The target is uracil phosphoribosyltransferase from Campylobacter jejuni subsp. jejuni serotype O:6.

Target sequence: MKNIHCINHPLIEHKLGILRAKETKPFQFRMLIDEISSFLLFEASKDFSLKEIEISTPIQKTTVKKLDEKIMICPILRAALGMLESVFKMIPDASVGFLGFVRNEETLKADFYFQKLPKDAKKRTAIVIDPMFATGGTAIEACNFLKSQGVKKIKFISILAAPQGLKKFSQMHDDVEVFVACIDEGLNEKGYIIPGLGDAGDRVFNTL

Starting minibinder sequence: SEQDKLVAKALKYATPAGRELVKRLVEVGRQAAKEGKTQGETFLAALRAVREARAEHPDDPNLNVFASGGPPSEEAEKFEIAIYDLIQSMAESQ

The two are predicted to dock like this:
């Protein structure tokens, strides 16, 4: 799967270890998920367009580079809301596109309960954010929706992924680059990533 | 205005604590415009206001929608959606 990027780094491995531990408290969990998200965004942004501008340092005039890419952050509600602090600090001019899904218990597919994109969405690179890339169903539907709205460039960021979900997604959207901190063993019978970290939403929002 | 319509929509489903959150969000948007904040800075300030309101009223139906224990009530979900609409509109106006 050429569109899947698992980011291997000692700081990510260290932070993931703490993130997974059941005793890690909600505040620390939120800090760690945010920190890992910043590393993943760093990798996802390597091909962003730049333009040259002239500035003055205290010493001299010089030419520097400035982002020439319009960005829309698309959190998959609600768990991804915990991943946004560093992302918006790194890209302060990014807009937001909300993607809210609920599982259809009859089809086991993701259905929207809410979506709202900025008016200029088709002019923006979408960065879809979901902490858990499990079955791939939500990711597929999110990218189907974004493409239907005229979005031409999509990247996906998740903390953990299952191989089965990544494979299913890549069959449908091999033009979407996915950046993850770890590819875990797989899914349990309930669709949870194993060994995983539990329910990311519950841990972000302290709903245990 | 569009924001006035979104405020009215949110207030339709608001508890007293939800109404206070809507007031805080309107003020966040006003301060963001005054201070020249970016879309991202405005969005984060709005999310901080939501988090603070939840901490002050953890059992309120408008604010415990992020809590586990089942799906939110239909009315609480409508408030949540209205709040996200408002936040997005505020951020876009920057």
């Amino acid at each position: 799967m050429k569109n899947i990027h698992c980011i291997n780094h000692p700081l990510i491995e260290h932070k993931l270890g703490i993130l997974r531990a059941k005793e890690t408290k909600p505040f620390q969990f939120r800090m760690l998920i945010d920190e890992i998200s910043s590393f993943l965004l760093f990798e996802a942004s390597k091909d962003f367009s730049l333009k040259e501008i002239e500035i003055s340092t205290p010493i001299q005039k010089t030419t520097v580079k400035k982002l020439d890419e319009k960005i829309m952050i698309c959190p998959i509600l609600r768990a991804a809301l915990g991943m946004l602090e560093s992302v918006f600090k790194m890209i302060p001019d990014a807009s937001v596109g909300f993607l809210g899904f609920v599982r259809n218990e009859e089809t086991l597919k993701a259905d929207f309960y809410f979506q709202k994109l900025p008016k200029d969405a088709k002019k923006r690179t979408a960065i879809v954010i979901d902490p858990m890339f499990a079955t791939g169903g939500t990711a597929i539907e999110a990218c189907n929706f974004l493409k239907s709205q005229g979005v031409k460039k999509i990247k996906f960021i998740s903390i953990l992924a299952a191989p089965q979900g990544l494979k299913k997604f890549s069959q449908m959207h091999d033009d979407v680059e996915v950046f993850v901190a770890c590819i875990d063993e797989g899914l349990n019978e309930k669709g949870y990533i194993i060994p995983g970290l539990g329910d990311a939403g519950d841990r972000v929002f302290n709903t245990l | 205005s569009e924001q006035d319509k979104l405020v009215a929509k949110a207030l339709k489903y608001a508890t007293p604590a939800g109404r206070e959150l809507v007031k805080r969000l309107v003020e966040v948007g006003r301060q963001a415009a005054k201070e020249g904040k970016t879309q991202g800075e405005t969005f984060l300030a709005a999310l901080r206001a939501v988090r603070e309101a939840r901490a002050e009223h953890p059992d309120d139906p408008n604010l415990n929608v992020f809590a586990s224990g089942g799906p939110p009530s239909e009315e609480a979900e409508k408030f949540e959606i209205a709040i996200y609409d408002l936040i997005q509109s505020m951020a876009e106006s920057q």

All structures and mutation effects described here are computed predictions, not measurements.

I81L/Q88E, in binder helix 4, is predicted to weaken binding, so the starting design remains the parent sequence, the best so far and the basis for each comparison. Leu81 keeps the contact with target Phe114 and adds Tyr113. Glu88 forms a salt bridge with target Lys116 but loses glutamine's hydrogen bonds to the Val96 and Lys116 backbone, which a carboxylate cannot donate.

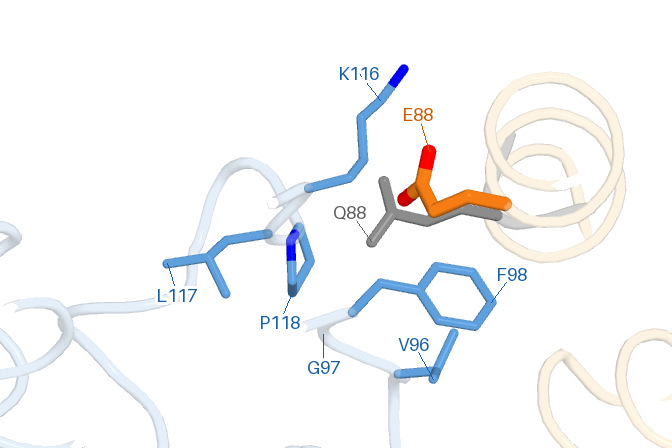
Q88E, with the old side chain in gray, the new one in orange, and target residues including Val96, Phe98 and Lys116 in blue. Only one of the repeated predictions is pictured each time, with dashes for its possible hydrogen bonds; the text goes by what most predictions agree on, which may be fewer bonds.

T38Y, in the loop before binder helix 3, probably lowers predicted affinity. Tyrosine lies against target Pro92 and Asp93, but the added packing may not repay the loss of threonine's hydrogen bond to the Pro92 backbone.

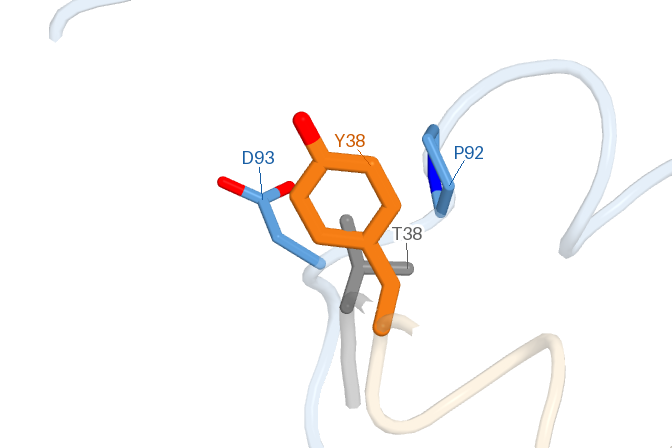
T38Y beside target Pro92 and Asp93.

With E77D/E92Q, both in helix 4, predicted affinity falls sharply. The shorter Asp77 no longer reaches target Tyr113, and Gln92 only grazes target Pro118, against which glutamate packs. Either loss could contribute.

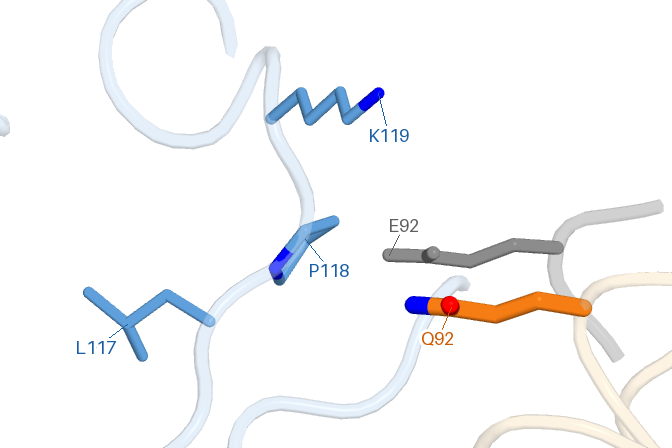
E92Q near target Leu117, Pro118 and Lys119.

S68T/E77H ranks about level with the parent sequence. In the loop before helix 4, Thr68 makes a backbone hydrogen bond to target Arg78, where serine has no stable contact. His77 preserves the packing against target Tyr113, suggesting that this contact needs no negative charge.

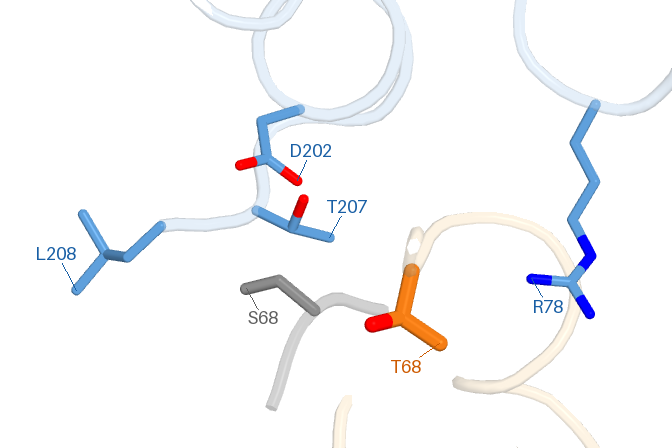
S68T with target Arg78, Asp202, Thr207 and Leu208.

P72E/Q88N is predicted to impair binding. Binder loop position 72 loses its faint contact with target Arg78. Asn88, a methylene shorter than glutamine, still touches target Phe98 but gives up the hydrogen bonds to the Val96 and Lys116 backbone.

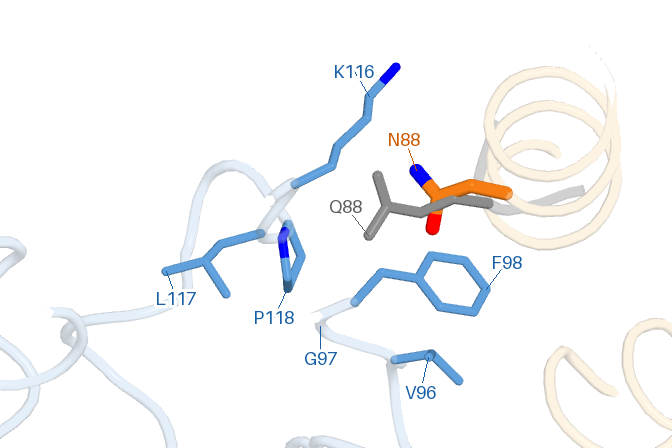
Q88N with target Val96, Phe98 and Lys116.

The S68Y variant probably ranks lower. Unlike serine, the ring rests on target Gly201 and Asp202, but binder Gln39 and Arg54 lose contacts. Those losses also occur in neutral variants, so the cause is unclear.

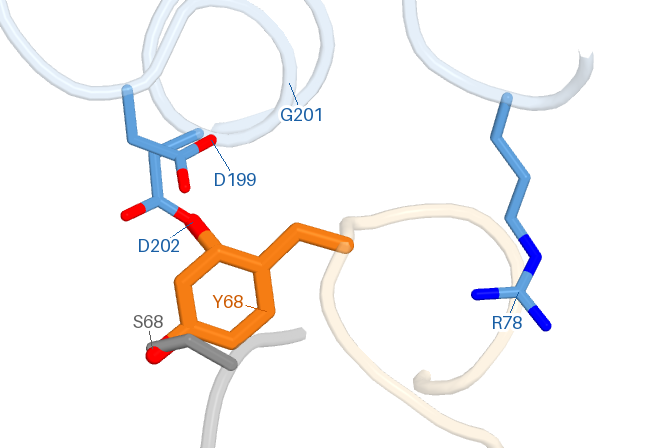
S68Y near target Gly201 and Asp202, with the old binder laid onto the new pose.

Predicted affinity is probably lower with S68D too. Aspartate gains a contact with target Gly201 but brings a negative charge close to Asp199 and Asp202, which plausibly repel it.

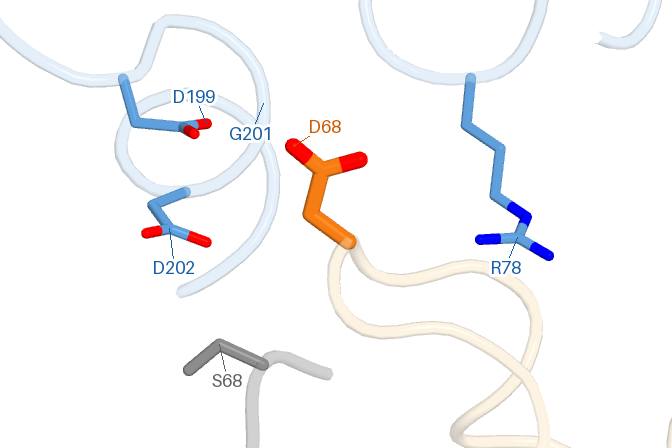
S68D near target Asp199, Gly201 and Asp202, with the old binder superposed on the new pose.

V65Q leaves predicted affinity essentially unchanged. This loop residue trades a backbone hydrogen bond with target Arg78 for packing against Phe205 and hydrogen bonds to the Phe205 and Asn206 backbone, apparently an even exchange.

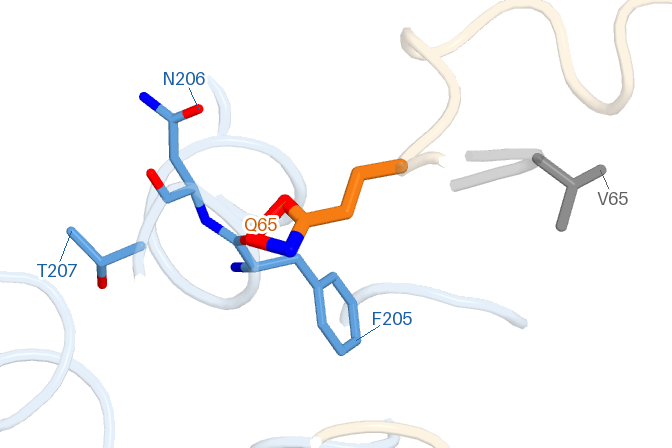
V65Q beside target Phe205, Asn206 and Thr207, with the old binder overlaid on the new pose.

S68H also ranks about the same. Position 68 gains a backbone hydrogen bond to target Tyr113 and the binder shifts. Its Phe66 now meets target Leu77 and Phe98 while its Thr38 loses the hydrogen bond to target Pro92, so gains and losses may cancel.

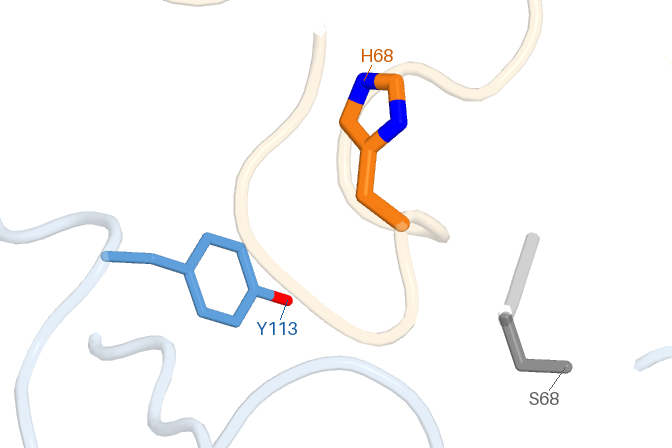
S68H and target Tyr113, with the old binder laid onto the new pose.

F43M/E92F makes little difference to predicted binding. In helix 3, Met43 keeps the hydrophobic contacts with target Phe88, Val96 and Phe98 but loses Leu84. Binder Phe92 retains target Pro118 and extends to Ser95 and Val96. The starting design is still the parent sequence.

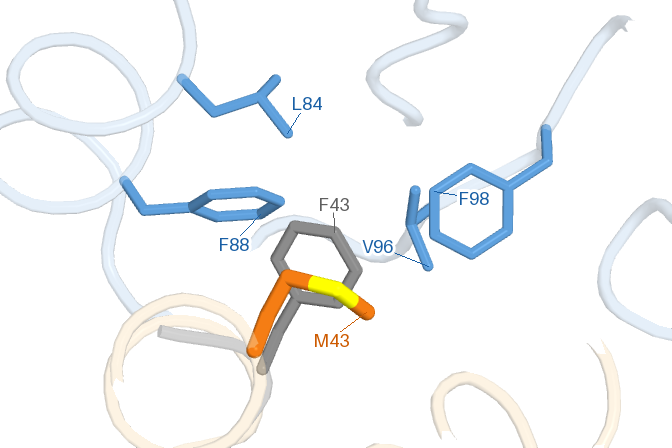
F43M among target Leu84, Phe88, Val96 and Phe98.

A67F/G69N is predicted to strengthen binding greatly and becomes the parent sequence. The old loop residues offer little: Ala67 brushes target Thr207, and Gly69 has no lasting contact. Now Phe67 packs against target Leu81 and Phe205, while Asn69 touches target Gly201 and hydrogen-bonds to Asp199 and Asp202. An aromatic ring suits the nonpolar pair, and a neutral amide can donate hydrogen bonds to the acidic pair. Both could matter, but their contributions cannot be separated here.

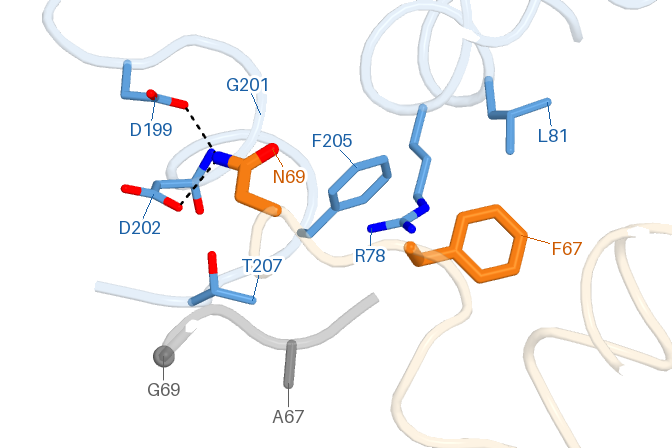
A67F/G69N with target Leu81, Asp199, Asp202 and Phe205, with the old binder superposed on the new pose.

D85E/Q88W, in helix 4, ranks on a par with the new parent sequence. Position 85 exchanges its salt bridge to target Lys116 for contact with Phe114. Trp88 keeps glutamine's packing, reaches target Leu117 and Pro118, and hydrogen-bonds to the Val96 backbone. A broader contact surface evidently need not bring a net gain.

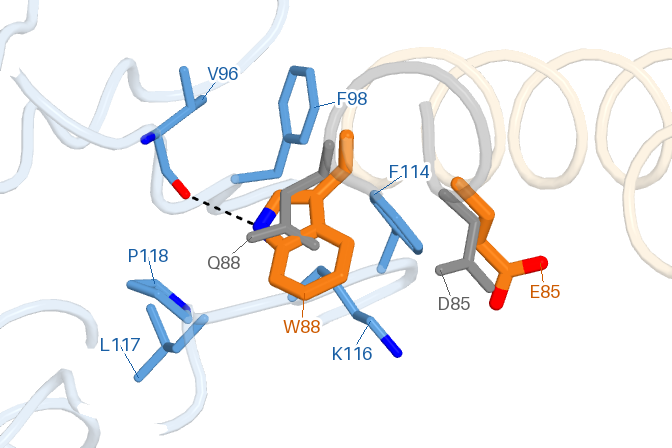
D85E/Q88W with target Val96, Phe98, Phe114, Lys116 and Pro118.

Predicted affinity is far lower with Q39L/N69W. Leu39, in helix 3, keeps the contact with target Ser95 and adds Ala94. Trp69 lies against target Arg103, abandoning the hydrogen bonds to Asp199 and Asp202, and binder Phe67 loses target Leu81. Disruption of this loop is a likely explanation, though Leu39 may share the cost.

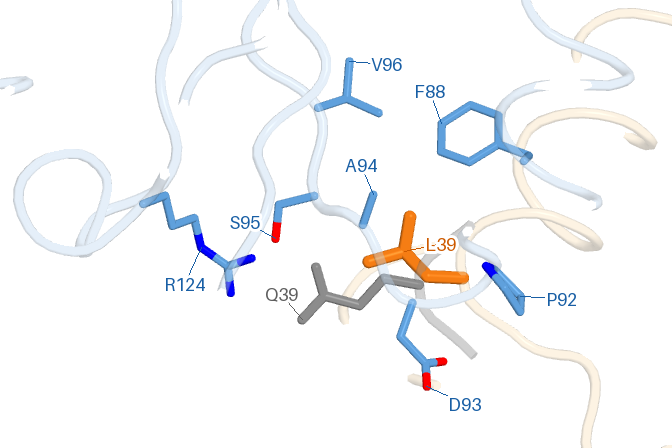
Q39L near target Ala94, Ser95 and Val96.

F43Q/F67L is predicted to impair binding severely. Gln43 hydrogen-bonds to target Ser95 and the Val96 backbone but loses the packing with Leu84, Phe88 and Phe98. Binder Leu67 holds target Phe205 without reaching Leu81. Both mutations reduce hydrophobic contact, which the new polar bonds apparently cannot replace.

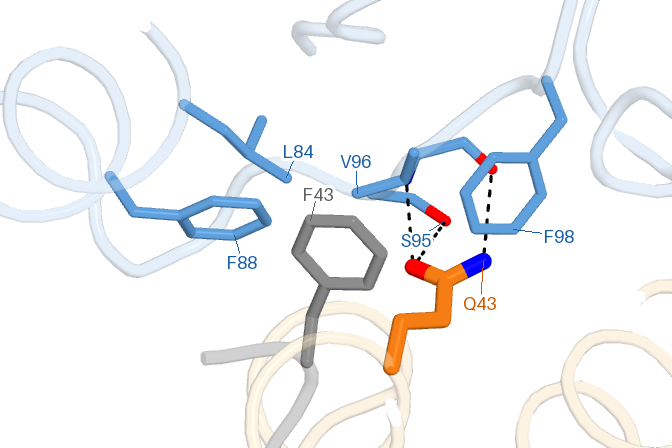
F43Q among target Leu84, Phe88, Ser95, Val96 and Phe98.

P72V/D85W ranks slightly higher, and both mutations are carried forward. Val72, like proline, only skims target Arg78. Trp85 replaces the salt bridge to target Lys116 with packing against Phe114 and Lys116. An indole can cover both an aromatic ring and lysine's aliphatic stem, which may explain the gain, although an effect of Val72 on the loop remains possible.

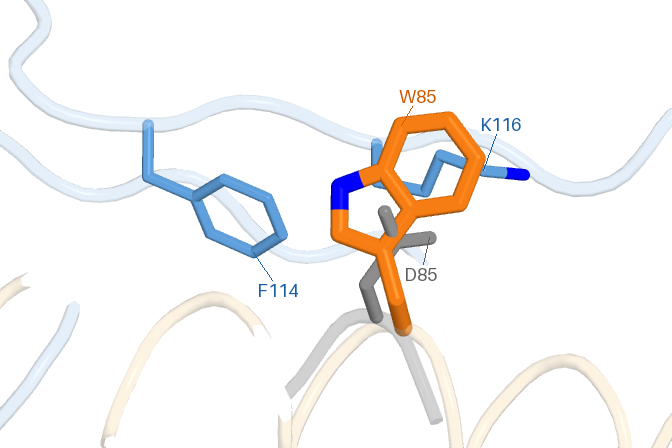
D85W beside target Phe114 and Lys116.

With N69D/E92Q, predicted affinity falls steeply. Asp69 is nearly the shape of asparagine, but it faces target Asp199 and Asp202 with a like charge instead of hydrogen bonds, so repulsion is likely. Gln92 stays on target Pro118 but loses a hydrogen bond to the Lys119 backbone. E92Q also appears in an earlier large drop, so Asp69 cannot take all the blame.

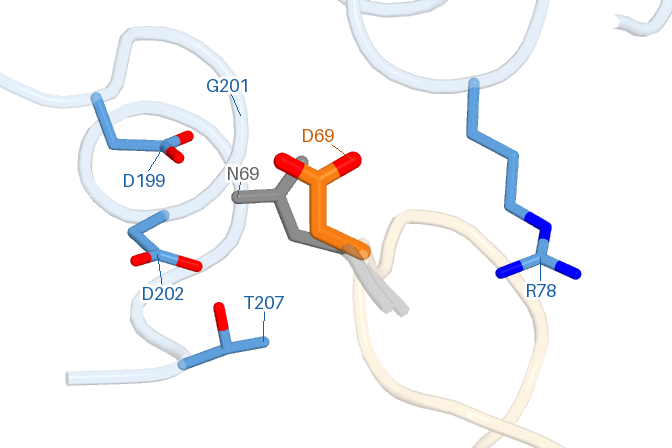
N69D near target Asp199, Gly201 and Asp202.

F43V is predicted to improve binding slightly and joins the parent sequence. Valine keeps target Phe88 and Val96 while releasing Leu84 and Phe98. Elsewhere, binder Glu2 gains salt bridges to target Lys116 and Lys119, and binder Gln39 a hydrogen bond to target Ser95. The smaller, still nonpolar side chain may let the binder settle a little differently.

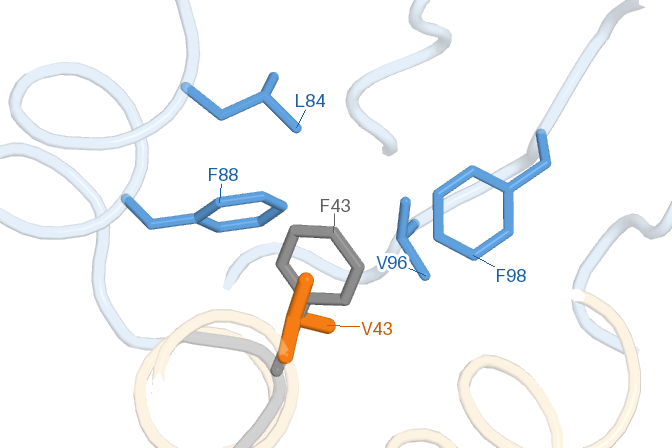
F43V among target Leu84, Phe88, Val96 and Phe98.

W85E/Q88S leaves the ranking about where it is. Glu85 keeps target Phe114 but loses the Lys116 contact and a hydrogen bond to the Gln115 backbone. Ser88 retains target Phe98 and Lys116 without Val96. Large side chains therefore seem dispensable at these two positions.

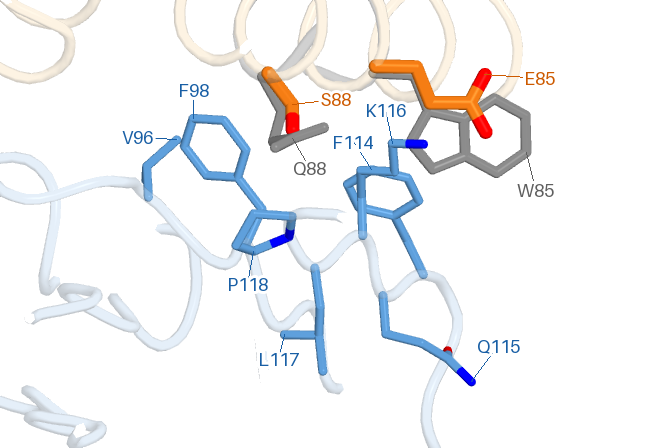
W85E/Q88S with target Val96, Phe98, Phe114, Gln115 and Lys116.

F67W/I87Y ranks far lower. Both larger residues keep their predecessors' partners: target Leu81 and Phe205 for Trp67, and target Phe98 for Tyr87 in helix 4. These contacts do not explain the drop, though binder Glu2, Gln39 and Leu44 each lose an interaction, hinting that the bulk disturbs the fit elsewhere.

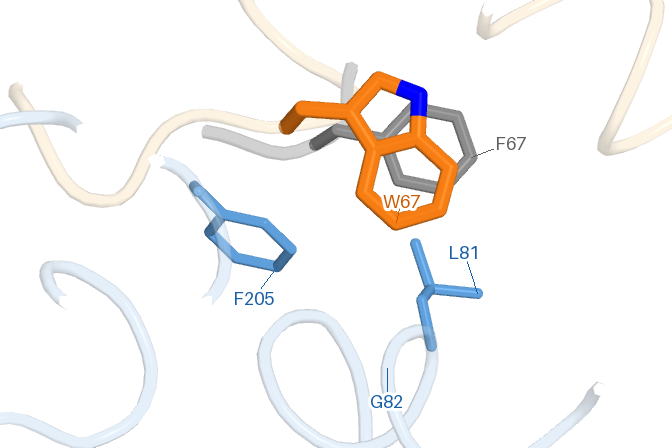
F67W beside target Leu81, Gly82 and Phe205.

The best design overall carries F43V/A67F/G69N/P72V/D85W. It ranks far higher than the start, and its interface is predicted with confidence.

Final sequence: SEQDKLVAKALKYATPAGRELVKRLVEVGRQAAKEGKTQGETVLAALRAVREARAEHPDDPNLNVFFSNGPVSEEAEKFEIAIYWLIQSMAESQ

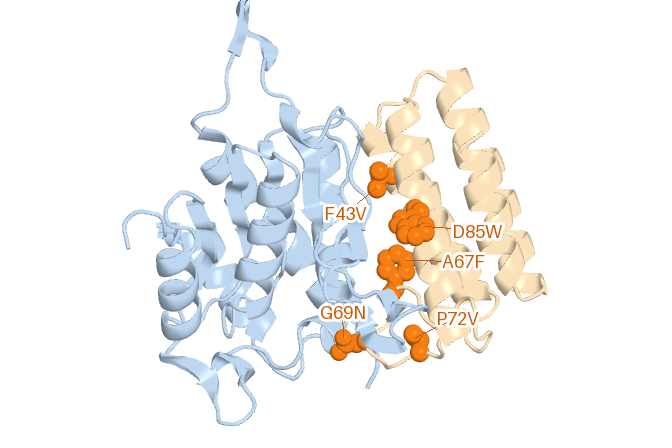
The whole final complex, with the target pale blue, the binder pale orange, and side chains that differ from the start as orange spheres.

Against this target, the predictions favor a binder that engages through helices 3 and 4 and the loop between them. The largest gain comes from pairing phenylalanine at binder position 67, spanning target Leu81 and Phe205, with a small neutral hydrogen-bond donor, asparagine, at 69, facing target Asp199 and Asp202. The neighboring loop backbone and binder Glu80 hold target Arg78.

Around helix 3, the favored design bonds Thr38 and Gly40 to the backbone of target Pro92 and places a nonpolar residue at 43 against target Phe88 and Val96, with valine slightly preferred to phenylalanine. In helix 4, Ile81, Tyr84, Trp85 and Ile87 cover the surface around target Phe98 and Phe114, and Glu92 meets target Pro118 and Lys119. Binder positions 85 and 88 accept a range of sizes, although variants with glutamate or asparagine at 88 rank lower.

The predictions argue against acidic or large aromatic residues at binder positions 68 and 69, and probably against tyrosine at 38. On the less direct evidence of paired mutations, they also discourage glutamine at 43 or 92 and either shrinking or enlarging the binder's Phe67.